# Mutating a minibinder against a CarD family regulator

The starting design is a 66-residue minibinder that lays a strand, a helix and several loops against a CarD family transcriptional regulator from Spirochaetia. The structures and binding effects described here may be plausible, but all are computed and none is measured.

Target sequence: MTYFAVNEHVVYPIQGVGEIQAIEKRPFREKQVLYYDIYFETPDMTVMVPVENAESIGLRKIVSSKEALKALELLNKEYEQANTDWKTRNQQNLELLKKGTISDIAQVVKTLYDRSTSKELPIQERKLFDNASKLLIDEVSLALKKSKKDSESMIFEKLEGGKKPVPEQDPELDFDKDLDDDTE

Starting design: QFYPFALRDKDTGTIYMGYFEDPPEDILELLEELLEELEEEYGDDSDALAAILNISQLIEEYKKQQ

Backbone model:
């Protein structure tokens, strides 16, 4: 009896959400080893994880809706960023994605988002931000049963602190009426 | 003790990653060729970023082992 079942959605470190398509014994050198076959649609990819090592490799279940909502609240949290070079930060963030808890993923998303608002991210950090964002969107979408687009919107709103922007651009209707009224 | 490895089926384009007990002798060359292929094909497209990150990490770990 295995911890994950065929057709179950699971999270694989860095790669994100996949689906268990099969549980099969495969020859490896001189042995027969039981594997989870995990399918990822984009890119078309199959990951074969030994059943006995799945937990230590970091394979995990999709979080509950309660856990997903808690992770979204972490996007409001302020993280102190060390005054280090980007290569050190990128490695630290990559280590968080390798640990791969939803809290770790949320932390990577928040810290890179905040840094991107003050200056342009180096390409490697941008790639990591894009990957971390996808990981969070995909899992939150499944956990909350929302579209990826709706999940992305929720995440973005939390990243901005949930503040209520003053509708400075909303006066465009007023500007139109002012222009019309200001005729002649 | 298992180690991860990755390859791509040239006929289907499907990427396979697996965990094995013994690394192939030419693992670095194979991983670097795969990484170059994916980077050329996808560039900055996020669809392959996770696979590229995983393979890059593997390459760095194997280089440290010498």
């Amino acid at each position: 009896m295995t911890y994950f079942a065929v057709n179950e959605h699971v999270v694989y470190p860095i790669q994100g959400v996949g689906e268990i398509q099969a549980i099969e014994k495969r020859p490896f050198r001189e042995k027969q080893v039981l594997y989870y076959d995990i399918y990822f649609e984009t890119p078309d990819m199959t990951v074969m994880v030994p059943v006995e090592n799945a937990e230590s490799i970091g394979l995990r279940k999709i979080v509950s809706s309660k856990e997903a909502l808690k992770a979204l609240e972490l996007l409001n949290k302020e993280y102190e960023q060390a005054n280090t070079d980007w290569k050190t930060r990128n490695q630290q963030n990559l280590e968080l994605l390798k640990k791969g808890t939803i809290s770790d993923i949320a932390q990577v998303v928040k810290t890179l988002y905040d840094r991107s608002t003050s200056k342009e991210l180096p390409i490697q950090e941008r790639k990591l931000f894009d990957n971390a964002s996808k990981l969070l969107i995909d899992e939150v979408s499944l956990a909350l049963k929302k579209s990826k687009k709706d999940s992305e919107s929720m995440i973005f709103e939390k990243l901005e602190g949930g503040k209520k922007p003053v509708p400075e651009q909303d006066p465009e209707l007023d500007f139109d009426k002012d222009l019309d009224d200001d005729t002649e | 003790q298992f180690y991860p490895f990755a390859l791509r089926d040239k006929d289907t384009g499907t990427i396979y990653m697996g965990y094995f007990e013994d690394p192939p002798e030419d693992i670095l060359e194979l991983l670097e060729e795969l990484l170059e292929e994916l980077e050329e094909e996808y560039g900055d497209d996020s669809d392959a970023l996770a696979a590229i990150l995983n393979i890059s990490q593997l390459i760095e770990e194997y280089k440290k082992q010498q």

The binder's second strand pairs with the target's backbone from D44 to M48, placing binder M17 against target Y12, M45 and V47. In the following loop, binder Y19 rests on a largely hydrophobic patch, while E21 and D22 form salt bridges with target K31 and R29. The binder's second helix crosses target I14 and Q15.

Each variant is made from the best design so far and compared with it, and only improvements are carried forward.

## G18D

Binder G18, just past the pairing strand, only grazes target M48. Aspartate here is predicted to be neutral. It rests against M48, but binder Y19 loses its backbone hydrogen bond to that residue. With contacts also shifting elsewhere, gains and losses may cancel.

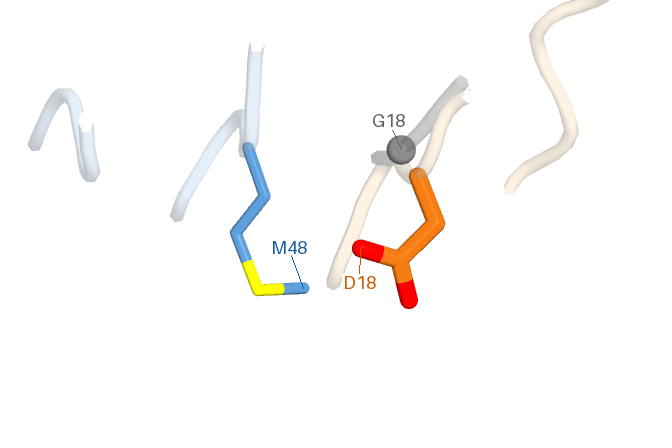
G18D beside target M48, with the old residue in gray, the new one in orange and the target in blue. Throughout, dashed lines are the polar contacts of just the one model drawn; the text counts only contacts that most of the models share.

## A50I

A50, in the binder's second helix, sits against target I14 and Q15. The change to isoleucine is predicted to be strongly deleterious, and no reliable binding arrangement emerges. The helix probably approaches the target too closely here to accommodate a larger, branched side chain.

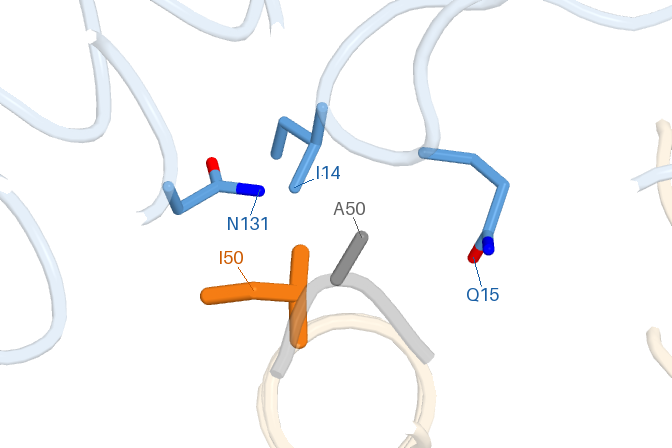
A50I with target I14, Q15 and N131.

## F2W

Near the binder's N terminus, F2 covers target V33, P50, E52 and N53. Tryptophan is predicted to make no appreciable difference. It keeps most of that packing and adds a hydrogen bond to N53 while losing E52, suggesting that either aromatic ring serves this patch.

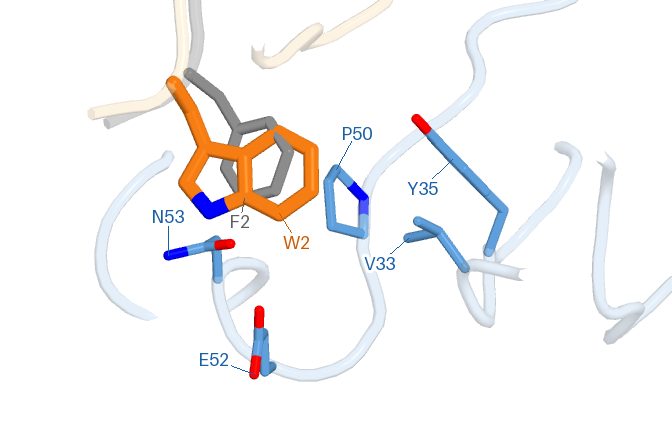
F2W among target V33, Y35, P50, E52 and N53.

## L53F

Binder L53 touches target I14 from the second helix. Replacing it with phenylalanine is predicted to be deleterious. The ring additionally reaches target L94 and L128, but binder Y19 loses its backbone hydrogen bond to target M48. Accommodating a rigid ring may shift the binder enough to outweigh the added packing.

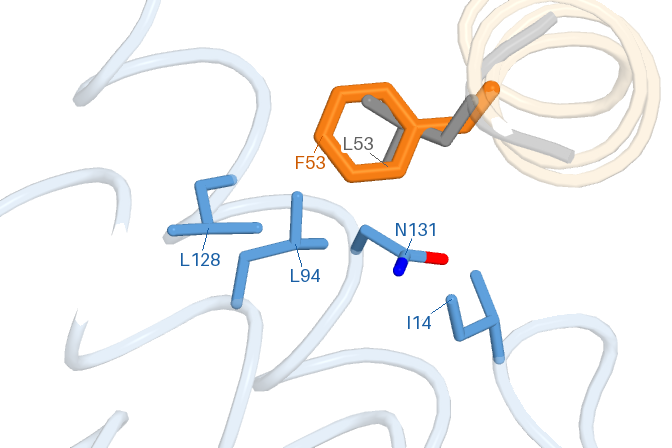
L53F with target I14, L94, L128 and N131.

## M17E

Binder M17 lies against target Y12, M45 and V47 while its backbone pairs with T46 and M48. Glutamate is predicted to be highly deleterious, leaving the binder's placement uncertain. A likely cause is the cost of stripping water from a charged group and burying it among hydrophobic side chains.

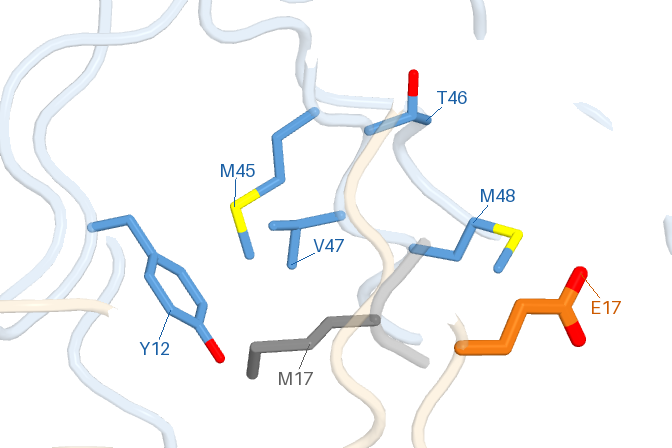
M17E laid onto the earlier design's pose, with target Y12 and M45 through M48.

## A50T

This variant puts threonine at binder A50, whose methyl group faces target I14 and Q15. The predicted effect is severely deleterious, and the complex cannot be modelled with confidence. Threonine is smaller and more polar than isoleucine, so their shared result suggests that even modest extra bulk is too much.

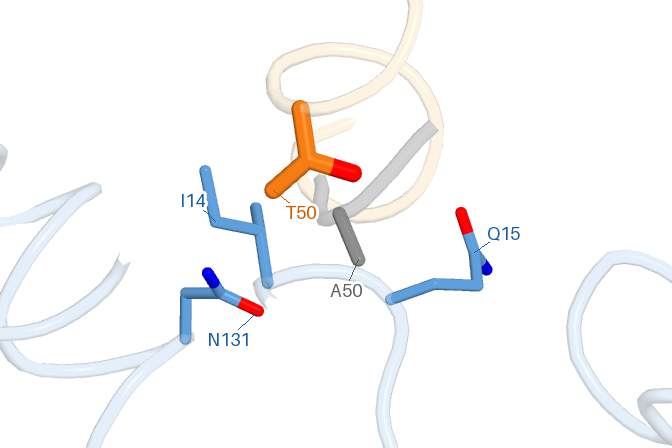
A50T near target I14, Q15 and N131.

## M17P

Proline replaces binder M17, which supplies both hydrophobic packing and backbone bonds to target T46 and M48. The mutation is predicted to be strongly deleterious, with no dependable bound structure. Proline lacks the amide hydrogen needed for strand pairing and cannot reach as far as methionine, so it probably undermines both roles.

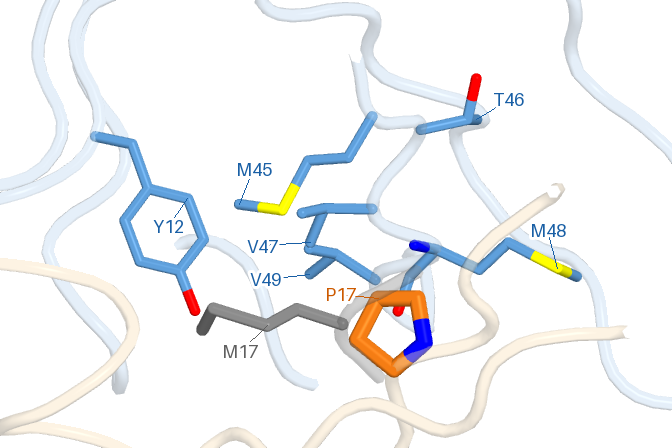
M17P opposite target Y12 and M45 through V49.

## L7F

L7, in the binder's first strand, has no consistent contact with the target. Phenylalanine is predicted to be beneficial, and L7F is carried forward. The new ring also stays off the target. Elsewhere, binder F20 gains target M48, Y19 loses its hydrogen bond to target Y12 and its packing with V49, and binder Q57 leaves target K98. These contacts do not explain the gain, though altered packing within the binder might.

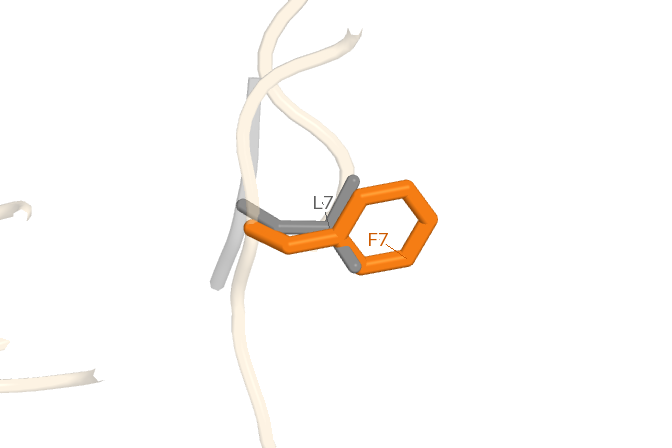
L7F, with no target residue close enough to be drawn.

## F20I

In the best design so far, binder loop residue F20 leans on target M48. A change to isoleucine is predicted to be beneficial, so F20I joins L7F. I20 meets target F28, and binder F5 takes over the contact with M48. Binder Q57 also reaches target L94, while F2 loses touch with target F28. The smaller side chain may let neighbouring hydrophobic groups fit together better.

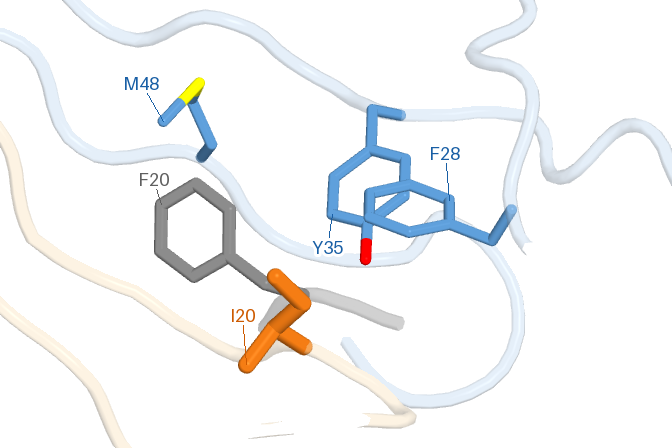
F20I with target F28, Y35 and M48.

## Y42P

Binder Y42, at the end of the first helix, brushes target P43. For proline, the prediction is neutral. It makes no lasting target contact, and among other shifts binder D44 loses a salt bridge to target K127 while binder L53 gains target L94. The position's place at the helix end may explain why proline is tolerated.

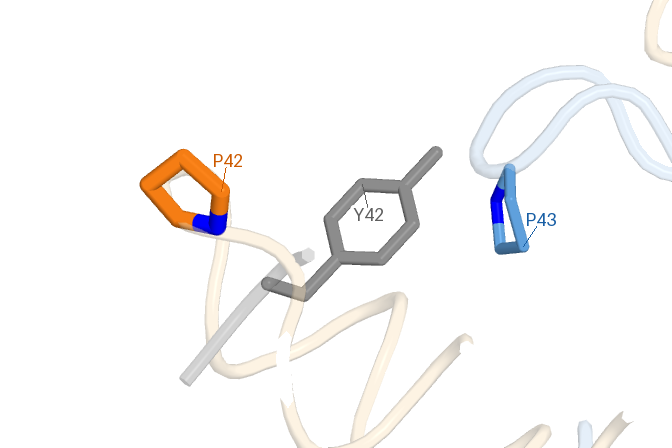
Y42P beside target P43.

## L49P

Within the binder's second helix, L49 lies along target K127. Proline at this position is predicted to be highly deleterious. It has no stable target contact, and binder F2 and D47 lose their packing against target V33 and T42, respectively. Such scattered losses suggest that proline distorts the helix and changes how the binder sits.

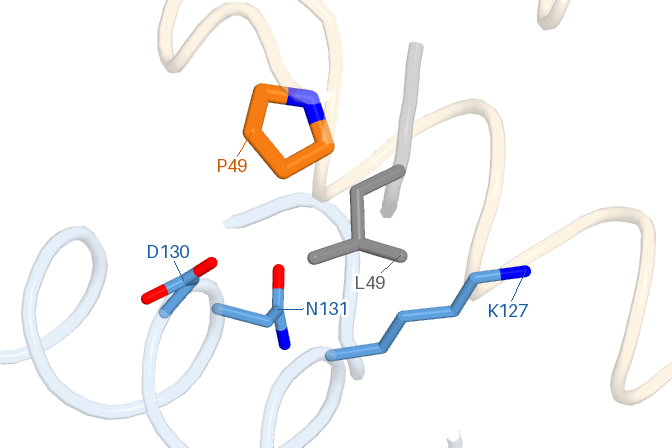
L49P with target K127, D130 and N131.

## Y16W

From the pairing strand, binder Y16 rests on target T46 and M48. Enlarging it to tryptophan is predicted to be deleterious. W16 keeps the same partners, but neighbouring M17 loses contact with target Y12. The larger ring may disturb the strand's fit without finding any new surface.

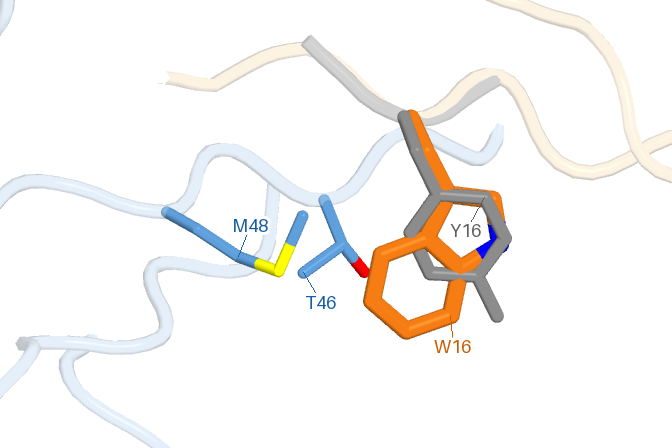
Y16W against target T46 and M48.

## A48Y

Binder A48, early in the second helix, hardly reaches target P43. Tyrosine is predicted to be beneficial, and A48Y is kept alongside L7F and F20I. Y48 settles against P43, and the backbone of binder G43 gains a hydrogen bond to target K127, although binder I15 and Q57 lose target P43 and L94, respectively. Aromatic rings often pack well against proline, which plausibly contributes here.

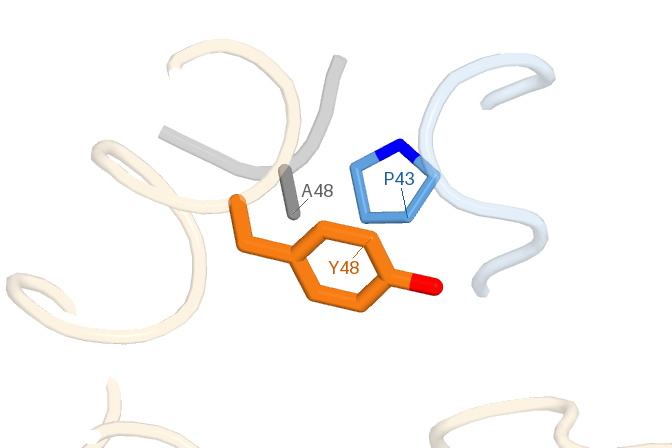
A48Y next to target P43.

## S46P

S46 begins the binder's second helix and makes no regular target contact. Its replacement by proline is predicted to be neutral. P46 likewise stays clear of the target, though binder L49 loses target N131. The start of a helix needs no amide hydrogen for helical bonding, which probably makes proline acceptable.

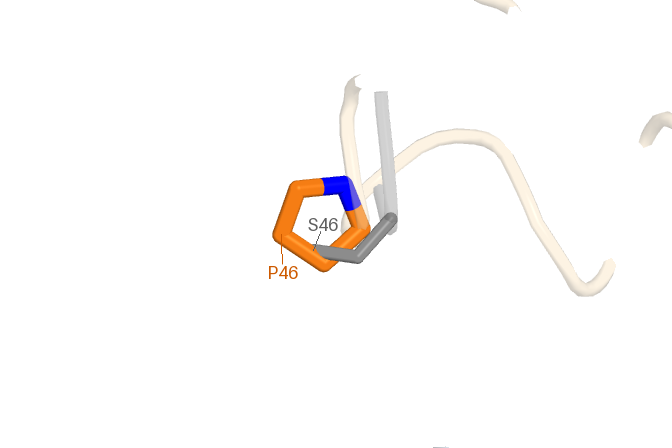
S46P, with no target residue near enough to show.

## A50Y

Here tyrosine replaces binder A50, still nestled against target I14 and Q15. The result is predicted to be strongly deleterious. Y50 reaches target I14, L97 and N131, but hydrogen bonds from binder G43 to target K127 and from binder N54 to the backbone of target P13 disappear. As with isoleucine and threonine, added bulk probably keeps the helix from seating closely.

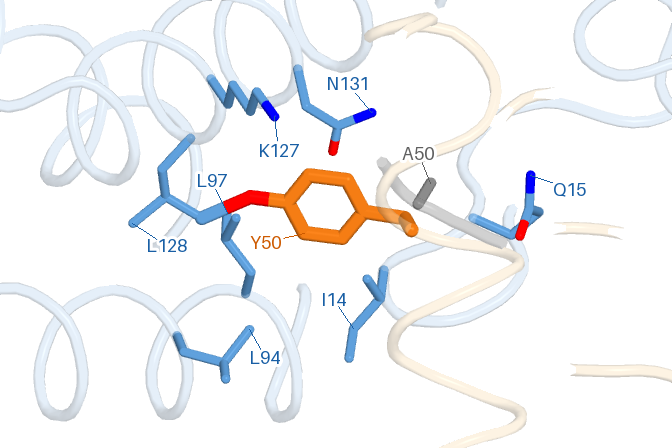
A50Y among target residues including I14, Q15, L97, K127 and N131.

## E21D

Binder loop residue E21 touches target F28 and forms a salt bridge with K31. Shortening it to aspartate leaves predicted binding essentially unchanged. D21 keeps F28 but loses the salt bridge, while binder L49 gains target L128. That charge pair may contribute little, or the new packing may compensate.

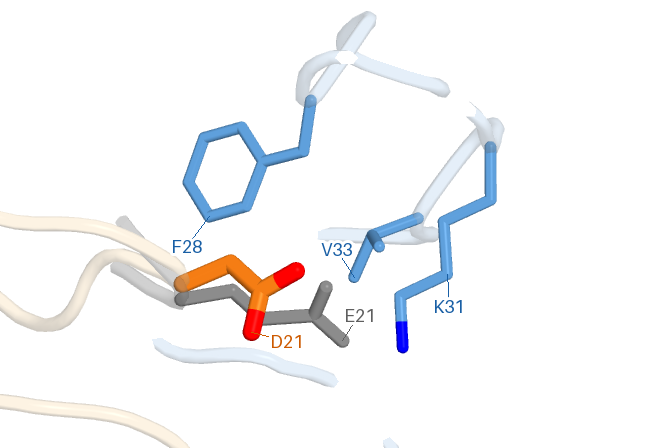
E21D with target F28, K31 and V33.

## L49A

Binder L49 now contacts target K127 and N131. Trimming it to alanine is predicted to be neutral. Those contacts vanish, and binder Q57 regains target L94. Since the leucine side chain appears dispensable, the earlier penalty for proline more likely comes from its effect on the backbone.

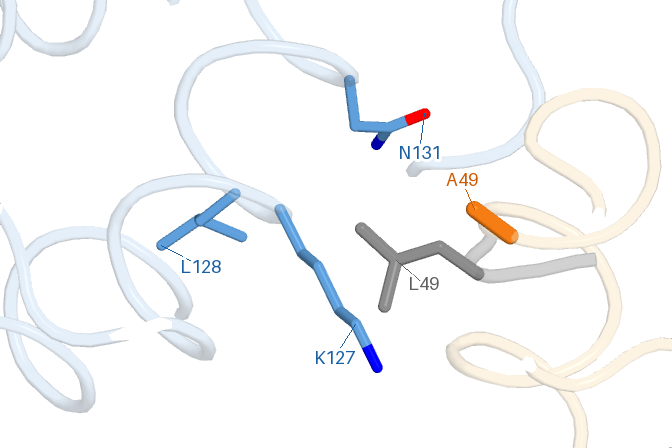
L49A near target K127, L128 and N131.

## L53M

Methionine replaces binder L53, the helix residue lying against target I14. This mutation is predicted to be neutral. M53 keeps I14 and extends to target L128 and N131. Its flexible chain may adapt where phenylalanine cannot, yet neither turns a wider reach into a predicted gain.

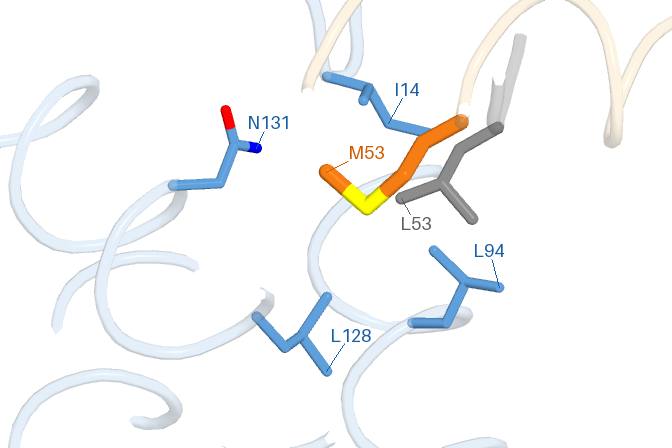
L53M with target I14, L94, L128 and N131.

## The final design

The best design overall carries L7F+F20I+A48Y. Together these mutations are predicted to be strongly beneficial relative to the start, and the interface is modelled with confidence.

Final sequence: QFYPFAFRDKDTGTIYMGYIEDPPEDILELLEELLEELEEEYGDDSDYLAAILNISQLIEEYKKQQ

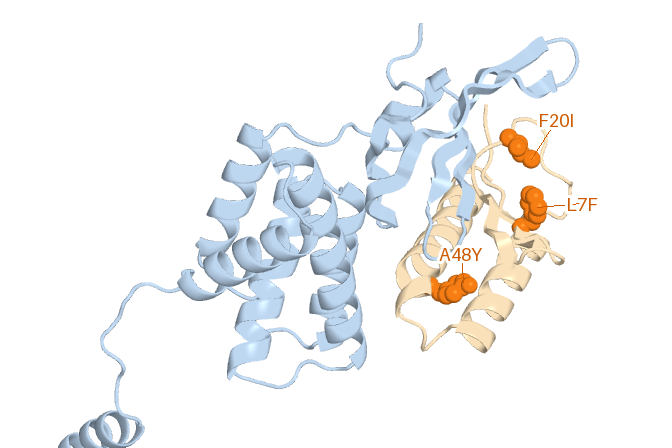
The whole final complex, with the target in pale blue, the binder in pale orange and the side chains of L7F+F20I+A48Y as orange spheres.

## What this target wants from a binder

The predictions favor a binder whose residues 15 to 19 pair with the target backbone from D44 to M48. Binder position 17 appears to need a hydrophobic side chain such as methionine, facing target Y12, M45 and V47, along with a free backbone amide. Tyrosine is preferred to tryptophan at position 16. Around this strand, the modelled interface retains aromatic residues at binder positions 2 and 19 and acidic ones at 21 and 22, although the salt bridge from 21 seems optional.

On the binder's second helix, the predictions favor a small alanine at 50 against target I14 and Q15, tyrosine at 48 against target P43, and leucine or methionine at 53. They also favor isoleucine at binder position 20 and phenylalanine at 7, the latter without directly touching the target.

The choices to avoid are glutamate or proline at binder position 17, added bulk at 50, a rigid ring at 53 and proline within the helix at 49. In these models, preserving the close fit of strand and helix appears to matter more than reaching additional target residues.